# Side-chain replacements in a minibinder for ATP synthase subunit delta

The target is bacterial ATP synthase subunit delta.

Target sequence: MTQISRRQLASYAAESLVAGRIEVIDQLAAYLVSERRVKEADSLVRDIEKALLSYNTLVAHVSSARGLDPAQRSEIETLLKERYNAKQVAIDVQTDEDLLGGVVIRTASDEFDSSLRRNINRLKAIKV

Starting binder: MERRERISKEELRRRLFAPNGSPFYRNIPEDMKERVYRRFFRFYEARERNGGNPDRPDVMYSPAQQIIIALLALRFLVEFYEEREERRD

Predicted complex (target, then binder):
Amino acid sequence: MTQISRRQLASYAAESLVAGRIEVIDQLAAYLVSERRVKEADSLVRDIEKALLSYNTLVAHVSSARGLDPAQRSEIETLLKERYNAKQVAIDVQTDEDLLGGVVIRTASDEFDSSLRRNINRLKAIKV
Amino acid sequence: MERRERISKEELRRRLFAPNGSPFYRNIPEDMKERVYRRFFRFYEARERNGGNPDRPDVMYSPAQQIIIALLALRFLVEFYEEREERRD
Repeated sequence: MTQISRRQLASYAAESLVAGRIEVIDQLAAYLVSERRVKEADSLVRDIEKALLSYNTLVAHVSSARGLDPAQRSEIETLLKERYNAKQVAIDVQTDEDLLGGVVIRTASDEFDSSLRRNINRLKAIKV
Repeated sequence: MERRERISKEELRRRLFAPNGSPFYRNIPEDMKERVYRRFFRFYEARERNGGNPDRPDVMYSPAQQIIIALLALRFLVEFYEEREERRD
């Protein structure tokens, strides 16, 4: 049987996730193990996040030294939604004590590594 | 139809080890079932406490939040299935 490419797996997963079929994740995990492709798991997650952009769904990972309060989180969500013209934005916030005062925002296509204020300003610099 | 907003520990355990569930889970040795349960349930609880909507506990996860939880679960499920393969030796 022809091996299913990671891009094909990611496209199928993204479509399923947007449709609310989250059970696809269990199927993918079993498939990766059965095909001895477990080392691709991180790359597959990134490929799924990229494919979700085709479904107007943005996944963003935010790392900060102290987390984000609700107002900061809401502001970042709104700016990301506008920058990527996304229908929905999923934000995963992580605390990273190695960040002395900065914030890192990572998406499938971009990375913003600076202070929270500078990241907000760069997001706002989108010209119509 | 059951609500899918939150899954209790008992419901998650039932789904993981149900006779009509995944064949992989049905064949897990009894001494490993608790490890599988704790890994998956701890992930679910941690996301709810740290990344869910704590101000609205009676509201289902948004579609976006469900996607984040699902993507994070992939890595734990791969780790679990990989451990099972190692024990088959």

All structures and outcomes here are model predictions, untested by experiment.

## I68W, L77Y and Y81R

This candidate changes the binder's third helix. I68 contacts target A90 and D92, L77 contacts target I25 and D26, and Y81 hydrogen-bonds to target D26 beside A29, A30 and V33.

For this binder, the set is predicted to be binding-neutral, so the starting design remains the incumbent. W68 keeps the same partners, Y77 trades target I25 for A29, and R81 forms a salt bridge with target D26. Preserving a polar partner for D26 may explain the tolerance.

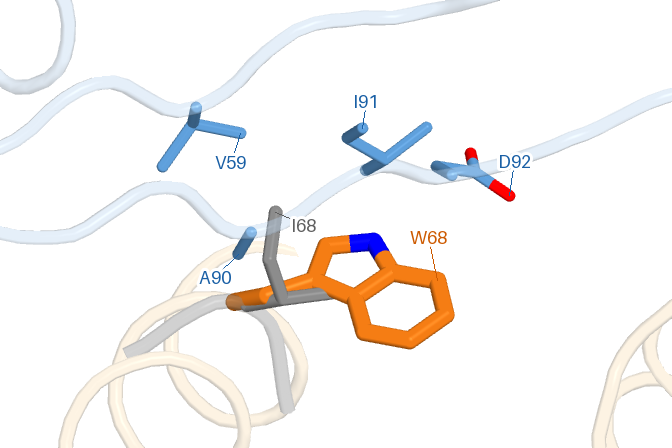
I68W beside target V59, A90, I91 and D92, with the old side chain gray, the new one orange and target residues blue. The close-ups each come from a single predicted structure, whose polar contacts are dashed; only those that persist from model to model count as bonds in the text.

## N53A, L74P and V78I

Binder N53 lies in a loop without steady target contact. In the third helix, L74 rests against target I25, L28, A29 and L44, and V78 against target A29 and V38.

The variant's predicted engagement with the target fades, and it is dropped. The model cannot place it reliably. Proline, which disrupts helical hydrogen bonding, is the likeliest cause, although it is not isolated.

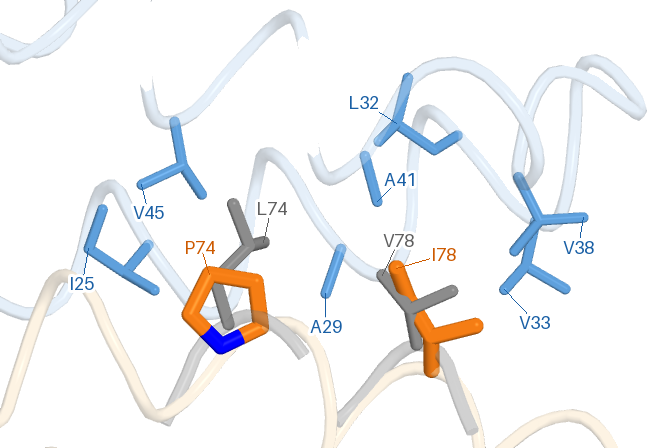
V78I and L74P with target I25, A29, L32, V33, V38, A41 and V45.

## A70F, A73Q and L77D

All three binder positions face target I25: A70 contacts it, A73 grazes it, and L77 touches both it and D26.

The predicted call is reduced binding, and the incumbent stays. No dependable bound arrangement emerges. Aspartate near target D26 could be repelled, and the larger residues could crowd I25, but these effects cannot be separated.

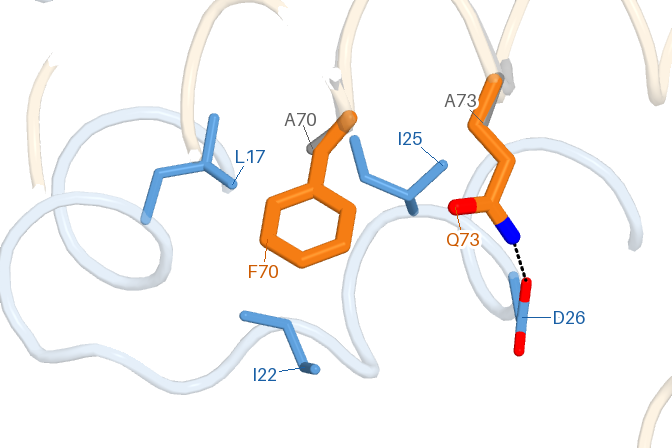
A70F and A73Q with target L17, I22, I25 and D26.

## R75Y

Binder R75 forms a salt bridge with target D42.

For this binder, R75Y leaves predicted binding about the same and is not adopted. Tyrosine hydrogen-bonds to target D42 and lies against A41 and V45, while binder A70 loses target I25. The hydrogen bond and added packing apparently compensate, suggesting that positive charge is optional here.

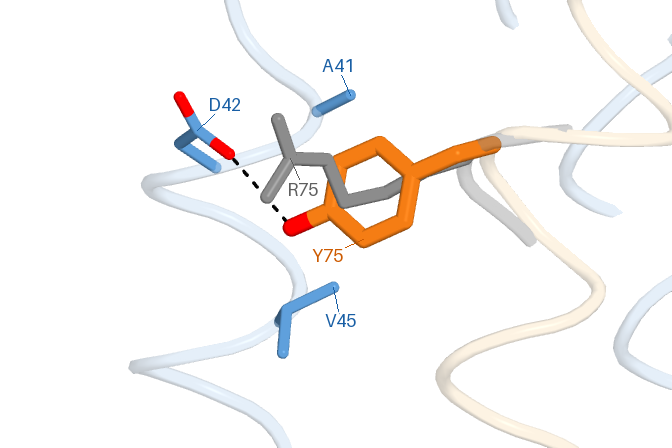
R75Y with target A41, D42 and V45.

## L77V

Binder L77, which covers target I25 and D26, is now replaced alone.

The L77V variant's engagement likely fades in the model, so leucine stays. Its placement on the target is uncertain. Valine is shorter and less suited to helices, and may lack the reach that leucine and tyrosine provide.

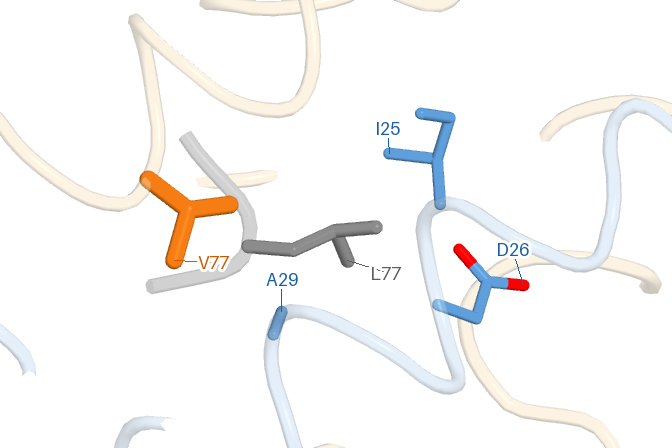
L77V with target I25, D26 and A29.

## L71M, L77K and Y81I

Binder L71 contacts target I48, L77 contacts target I25 and D26, and Y81 supplies a hydrogen bond to D26 while covering A29, A30 and V33.

The prediction is greatly reduced binding, and the candidate is discarded. It finds no reliable position on the target. Isoleucine cannot offer D26 the polar interaction available from tyrosine or arginine, though either accompanying replacement could also be responsible.

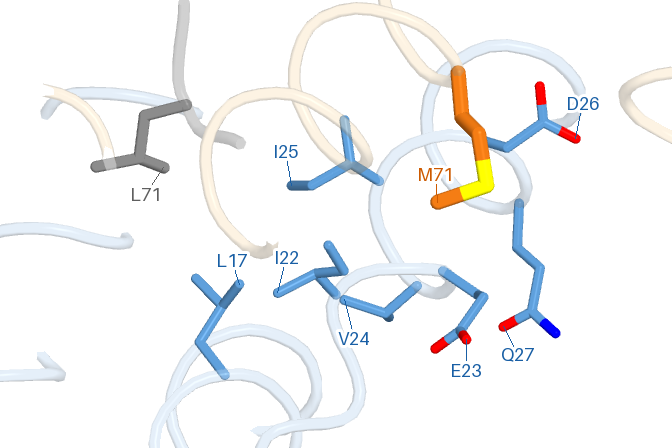
L71M, with the variant laid onto the earlier design's pose, shown with target L17 and I22 through Q27.

## N20E, A70M and V78I

Binder N20 is a loop residue with no steady target contact. A70 touches target I25, and V78 touches target A29 and V38.

For this binder, the set is predicted to help binding greatly, and it becomes the incumbent. M70 reaches target I22 as well as I25, I78 keeps valine's partners, and E20 remains unengaged. The binder also shifts: its R15 now contacts target I22 and hydrogen-bonds to the G20 backbone, and its R47 hydrogen-bonds to target Q94. Fuller hydrophobic packing may favor this placement, but no single replacement can be credited.

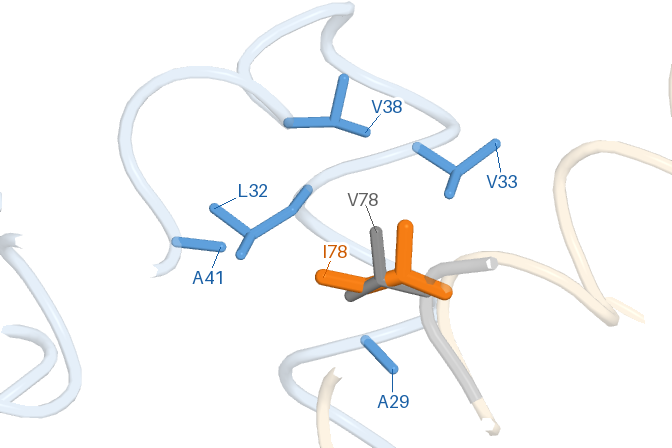
V78I with target A29, L32, V33, V38 and A41.

## A64I

In the new incumbent, binder A64 sits against target strand residue A90, and its backbone hydrogen-bonds to target Q88.

The A64I variant's predicted engagement fades sharply, and alanine is retained. Isoleucine contacts target Q88, V89 and A90, but the backbone hydrogen bond disappears, as do those from binder R15 to target G20 and binder R47 to target Q94. The added bulk probably disturbs how the binder seats.

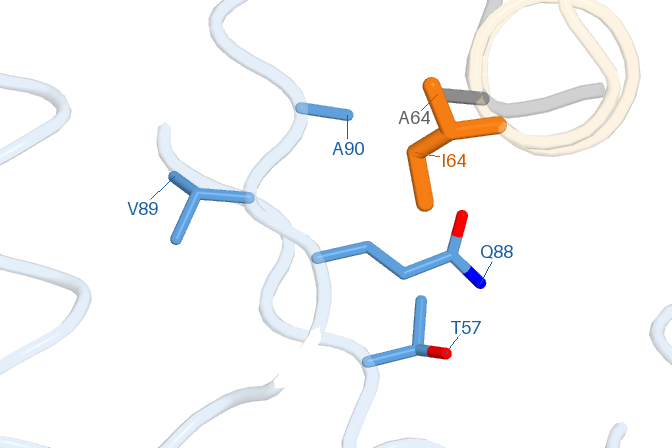
A64I with target T57, Q88, V89 and A90.

## D55E

Binder D55 lies in a loop and makes no steady contact with the target.

The predicted call is reduced binding, so D55 stays. Glutamate makes no steady contact either, and the interface offers no explanation for the decline.

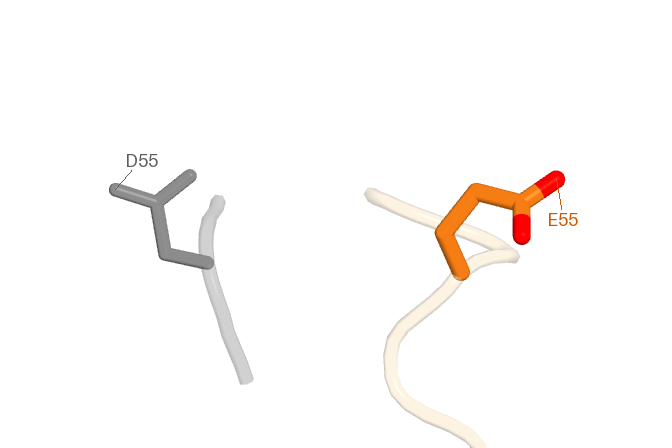
D55E, with the old binder laid onto the new pose and no target residue close enough to draw.

## R15F, R47T and E82D

Binder R15, in the first helix, engages the target G20 backbone and I22. R47, in the second, forms a salt bridge with target D92 and a hydrogen bond with Q94. E82, in the third, contacts target V33 and V38.

For this binder, the set is predicted to hinder binding severely and is rejected. F15 only grazes target I22, T47 loses steady contact, and D82 scarcely reaches target V33 and V38. The binder shifts and gains some hydrophobic contacts, which apparently cannot offset the lost arginine interactions and shorter reach at 82.

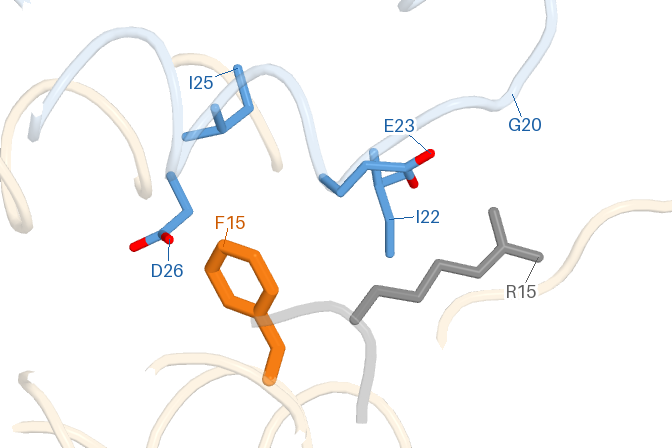
R15F with target G20, I22, E23, I25 and D26.

## G51L

Binder G51, in the second helix, hydrogen-bonds through its backbone to target R73.

The G51L variant's engagement is expected to fade, and glycine is kept. Leucine has no steady target contact, and binder R47 loses its hydrogen bond to target Q94. Glycine probably permits a close approach or backbone shape that leucine does not.

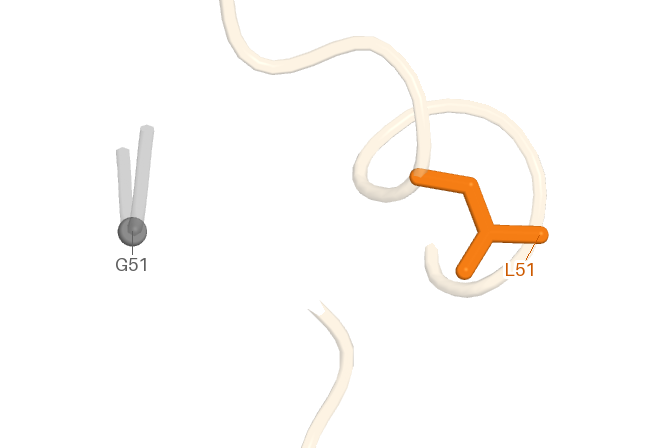
G51L, with the old binder laid onto the new pose and no target residue near enough to show.

## L71R

Binder L71 rests against target I48.

The prediction is a large reduction in binding, leaving the incumbent in place. The model finds no trustworthy complex. Burying a charge against a hydrophobic surface is a plausible cause, although the earlier candidate containing M71 also fared badly, so hydrophobicity alone may not suffice.

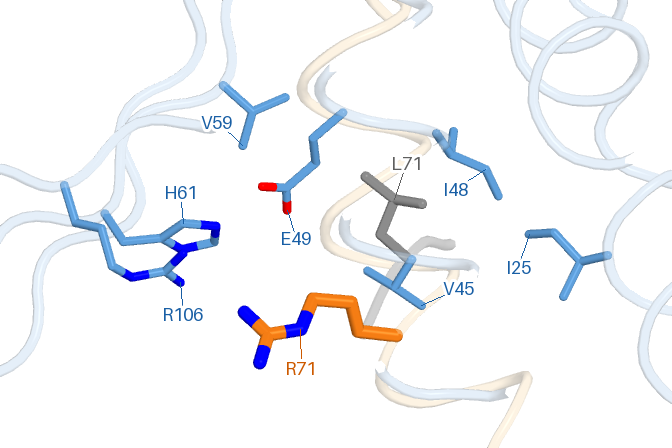
L71R with target I25, V45, I48, E49, V59, H61 and R106.

## R75E

This replacement reverses the charge of binder R75, the salt-bridge partner of target D42.

For this binder, R75E is predicted to hinder binding greatly and is dropped. Glutamate makes no steady contact, the binder shifts, and its R15 and R47 lose their hydrogen bonds to target G20 and Q94. Since neutral tyrosine is tolerated in the starting design, repulsion from D42 seems a better explanation than loss of positive charge alone.

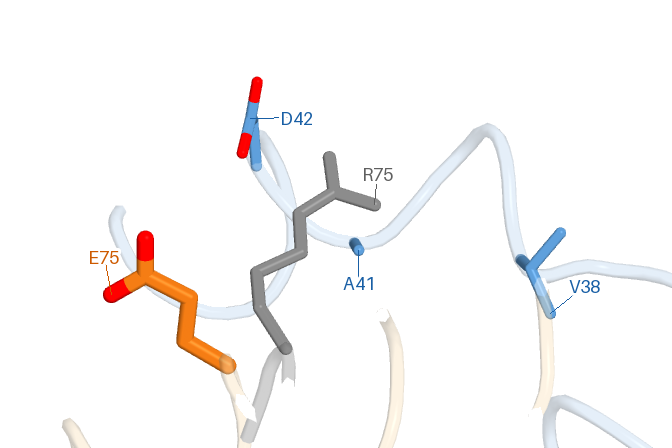
R75E with target V38, A41 and D42.

## L74M

In the incumbent, binder L74 contacts target I25, L28 and A29.

The L74M variant's predicted engagement intensifies, and it becomes the incumbent. Methionine keeps target I25 and A29 and exchanges L28 for V45. Elsewhere, binder F24 gains target S34, while binder E85 loses target V33. A flexible, unbranched side chain may fit better between the target helices while, unlike proline, preserving the binder's own helix.

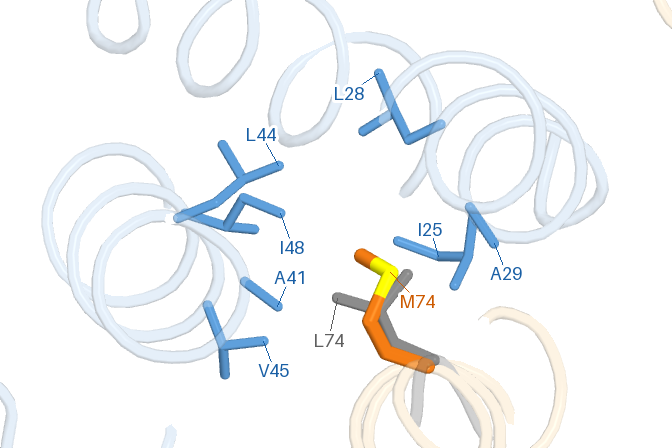
L74M with target I25, L28, A29, A41, L44, V45 and I48.

## A64I in the M74 background

With M74 in place, binder A64 still contacts target A90.

The predicted call is greatly reduced binding, and alanine stays. Isoleucine adds target Q88, but binder R15, F24 and N53 lose contacts with target E23, S34 and R73, respectively. Losses at distant sites in both backgrounds suggest that bulk here unsettles the wider interface.

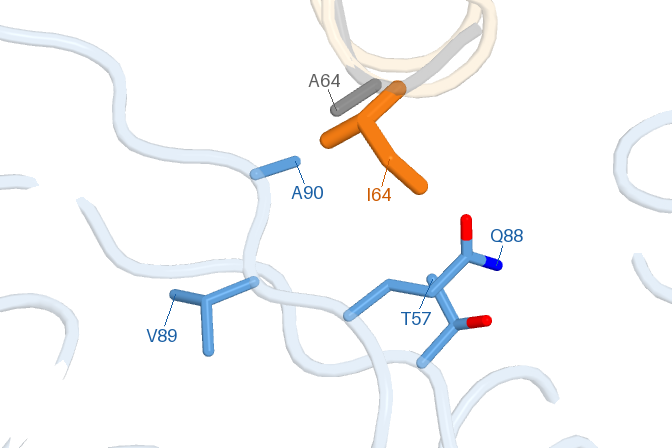
A64I beside target T57, Q88, V89 and A90.

## R15E

Binder R15 hydrogen-bonds to the target G20 backbone, lies against I22 and forms a salt bridge with E23.

For this binder, R15E is predicted to hinder binding severely and is not kept. Glutamate only brushes target I22, and binder F24 and N53 lose target S34 and R73. Like phenylalanine, glutamate cannot reproduce arginine's hydrogen bonding, and it may also be repelled by target E23.

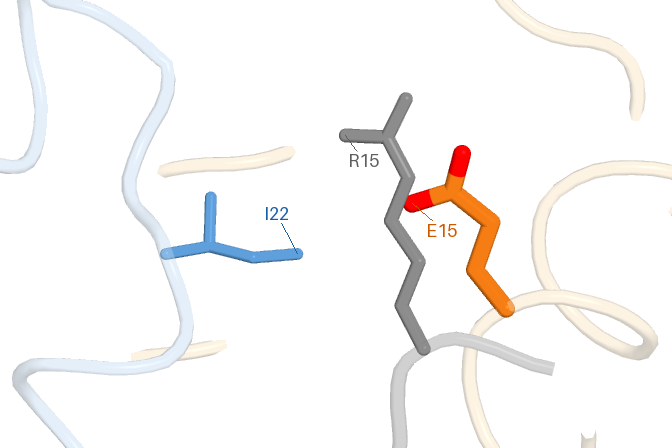
R15E, with the old binder laid onto the new pose, beside target I22.

## Final design

The best design carries N20E, A70M, L74M and V78I. Its predicted binding is far better than the starting design's, and its interface is modelled with confidence.

Final binder: MERRERISKEELRRRLFAPEGSPFYRNIPEDMKERVYRRFFRFYEARERNGGNPDRPDVMYSPAQQIIIMLLAMRFLIEFYEEREERRD

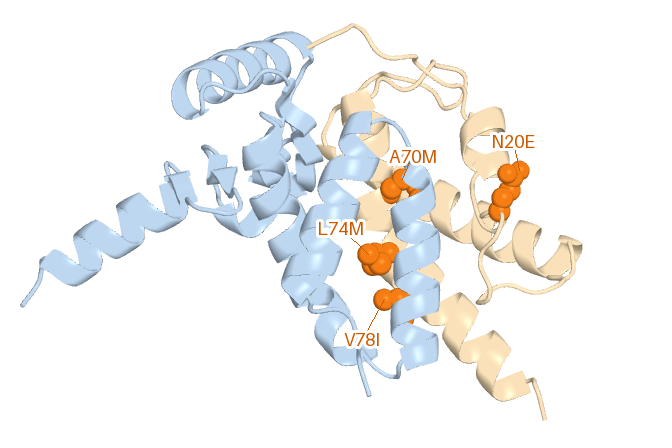
The final complex, with the target pale blue, the binder pale orange and side chains that differ from the start as orange spheres.

## What the predictions favor

The predictions favor a hydrophobic face on the binder's third helix. I67 and L71 meet target L17 and I48, M70 covers target I22 and I25, M74 spans target I25, A29 and V45, L77 covers target I25 and D26, and I78 meets target A29 and V38. Methionine at 74 is the only replacement that improves predicted binding alone; M70 and I78 are supported only together with E20.

Around this core, the target's acidic residues favor positive or hydrogen-bonding partners. Binder R15 pairs with target E23 and the G20 backbone, binder R47 with target D92 and Q94, and binder Y25 and Y81 with target D26. Arginine or tyrosine is acceptable at binder position 75, near target D42, although R75 is not among the final model's steady contacts.

Close approaches favor small binder residues: alanine at 64, against target A90, and glycine at 51, whose backbone bonds to target L68 and R73. The predictions argue against bulk at those positions, glutamate at 15 or 75, arginine at 71, valine at 77 and, less directly, proline within the third helix. Lengthening binder D55 is also disfavored, despite its lack of steady target contact.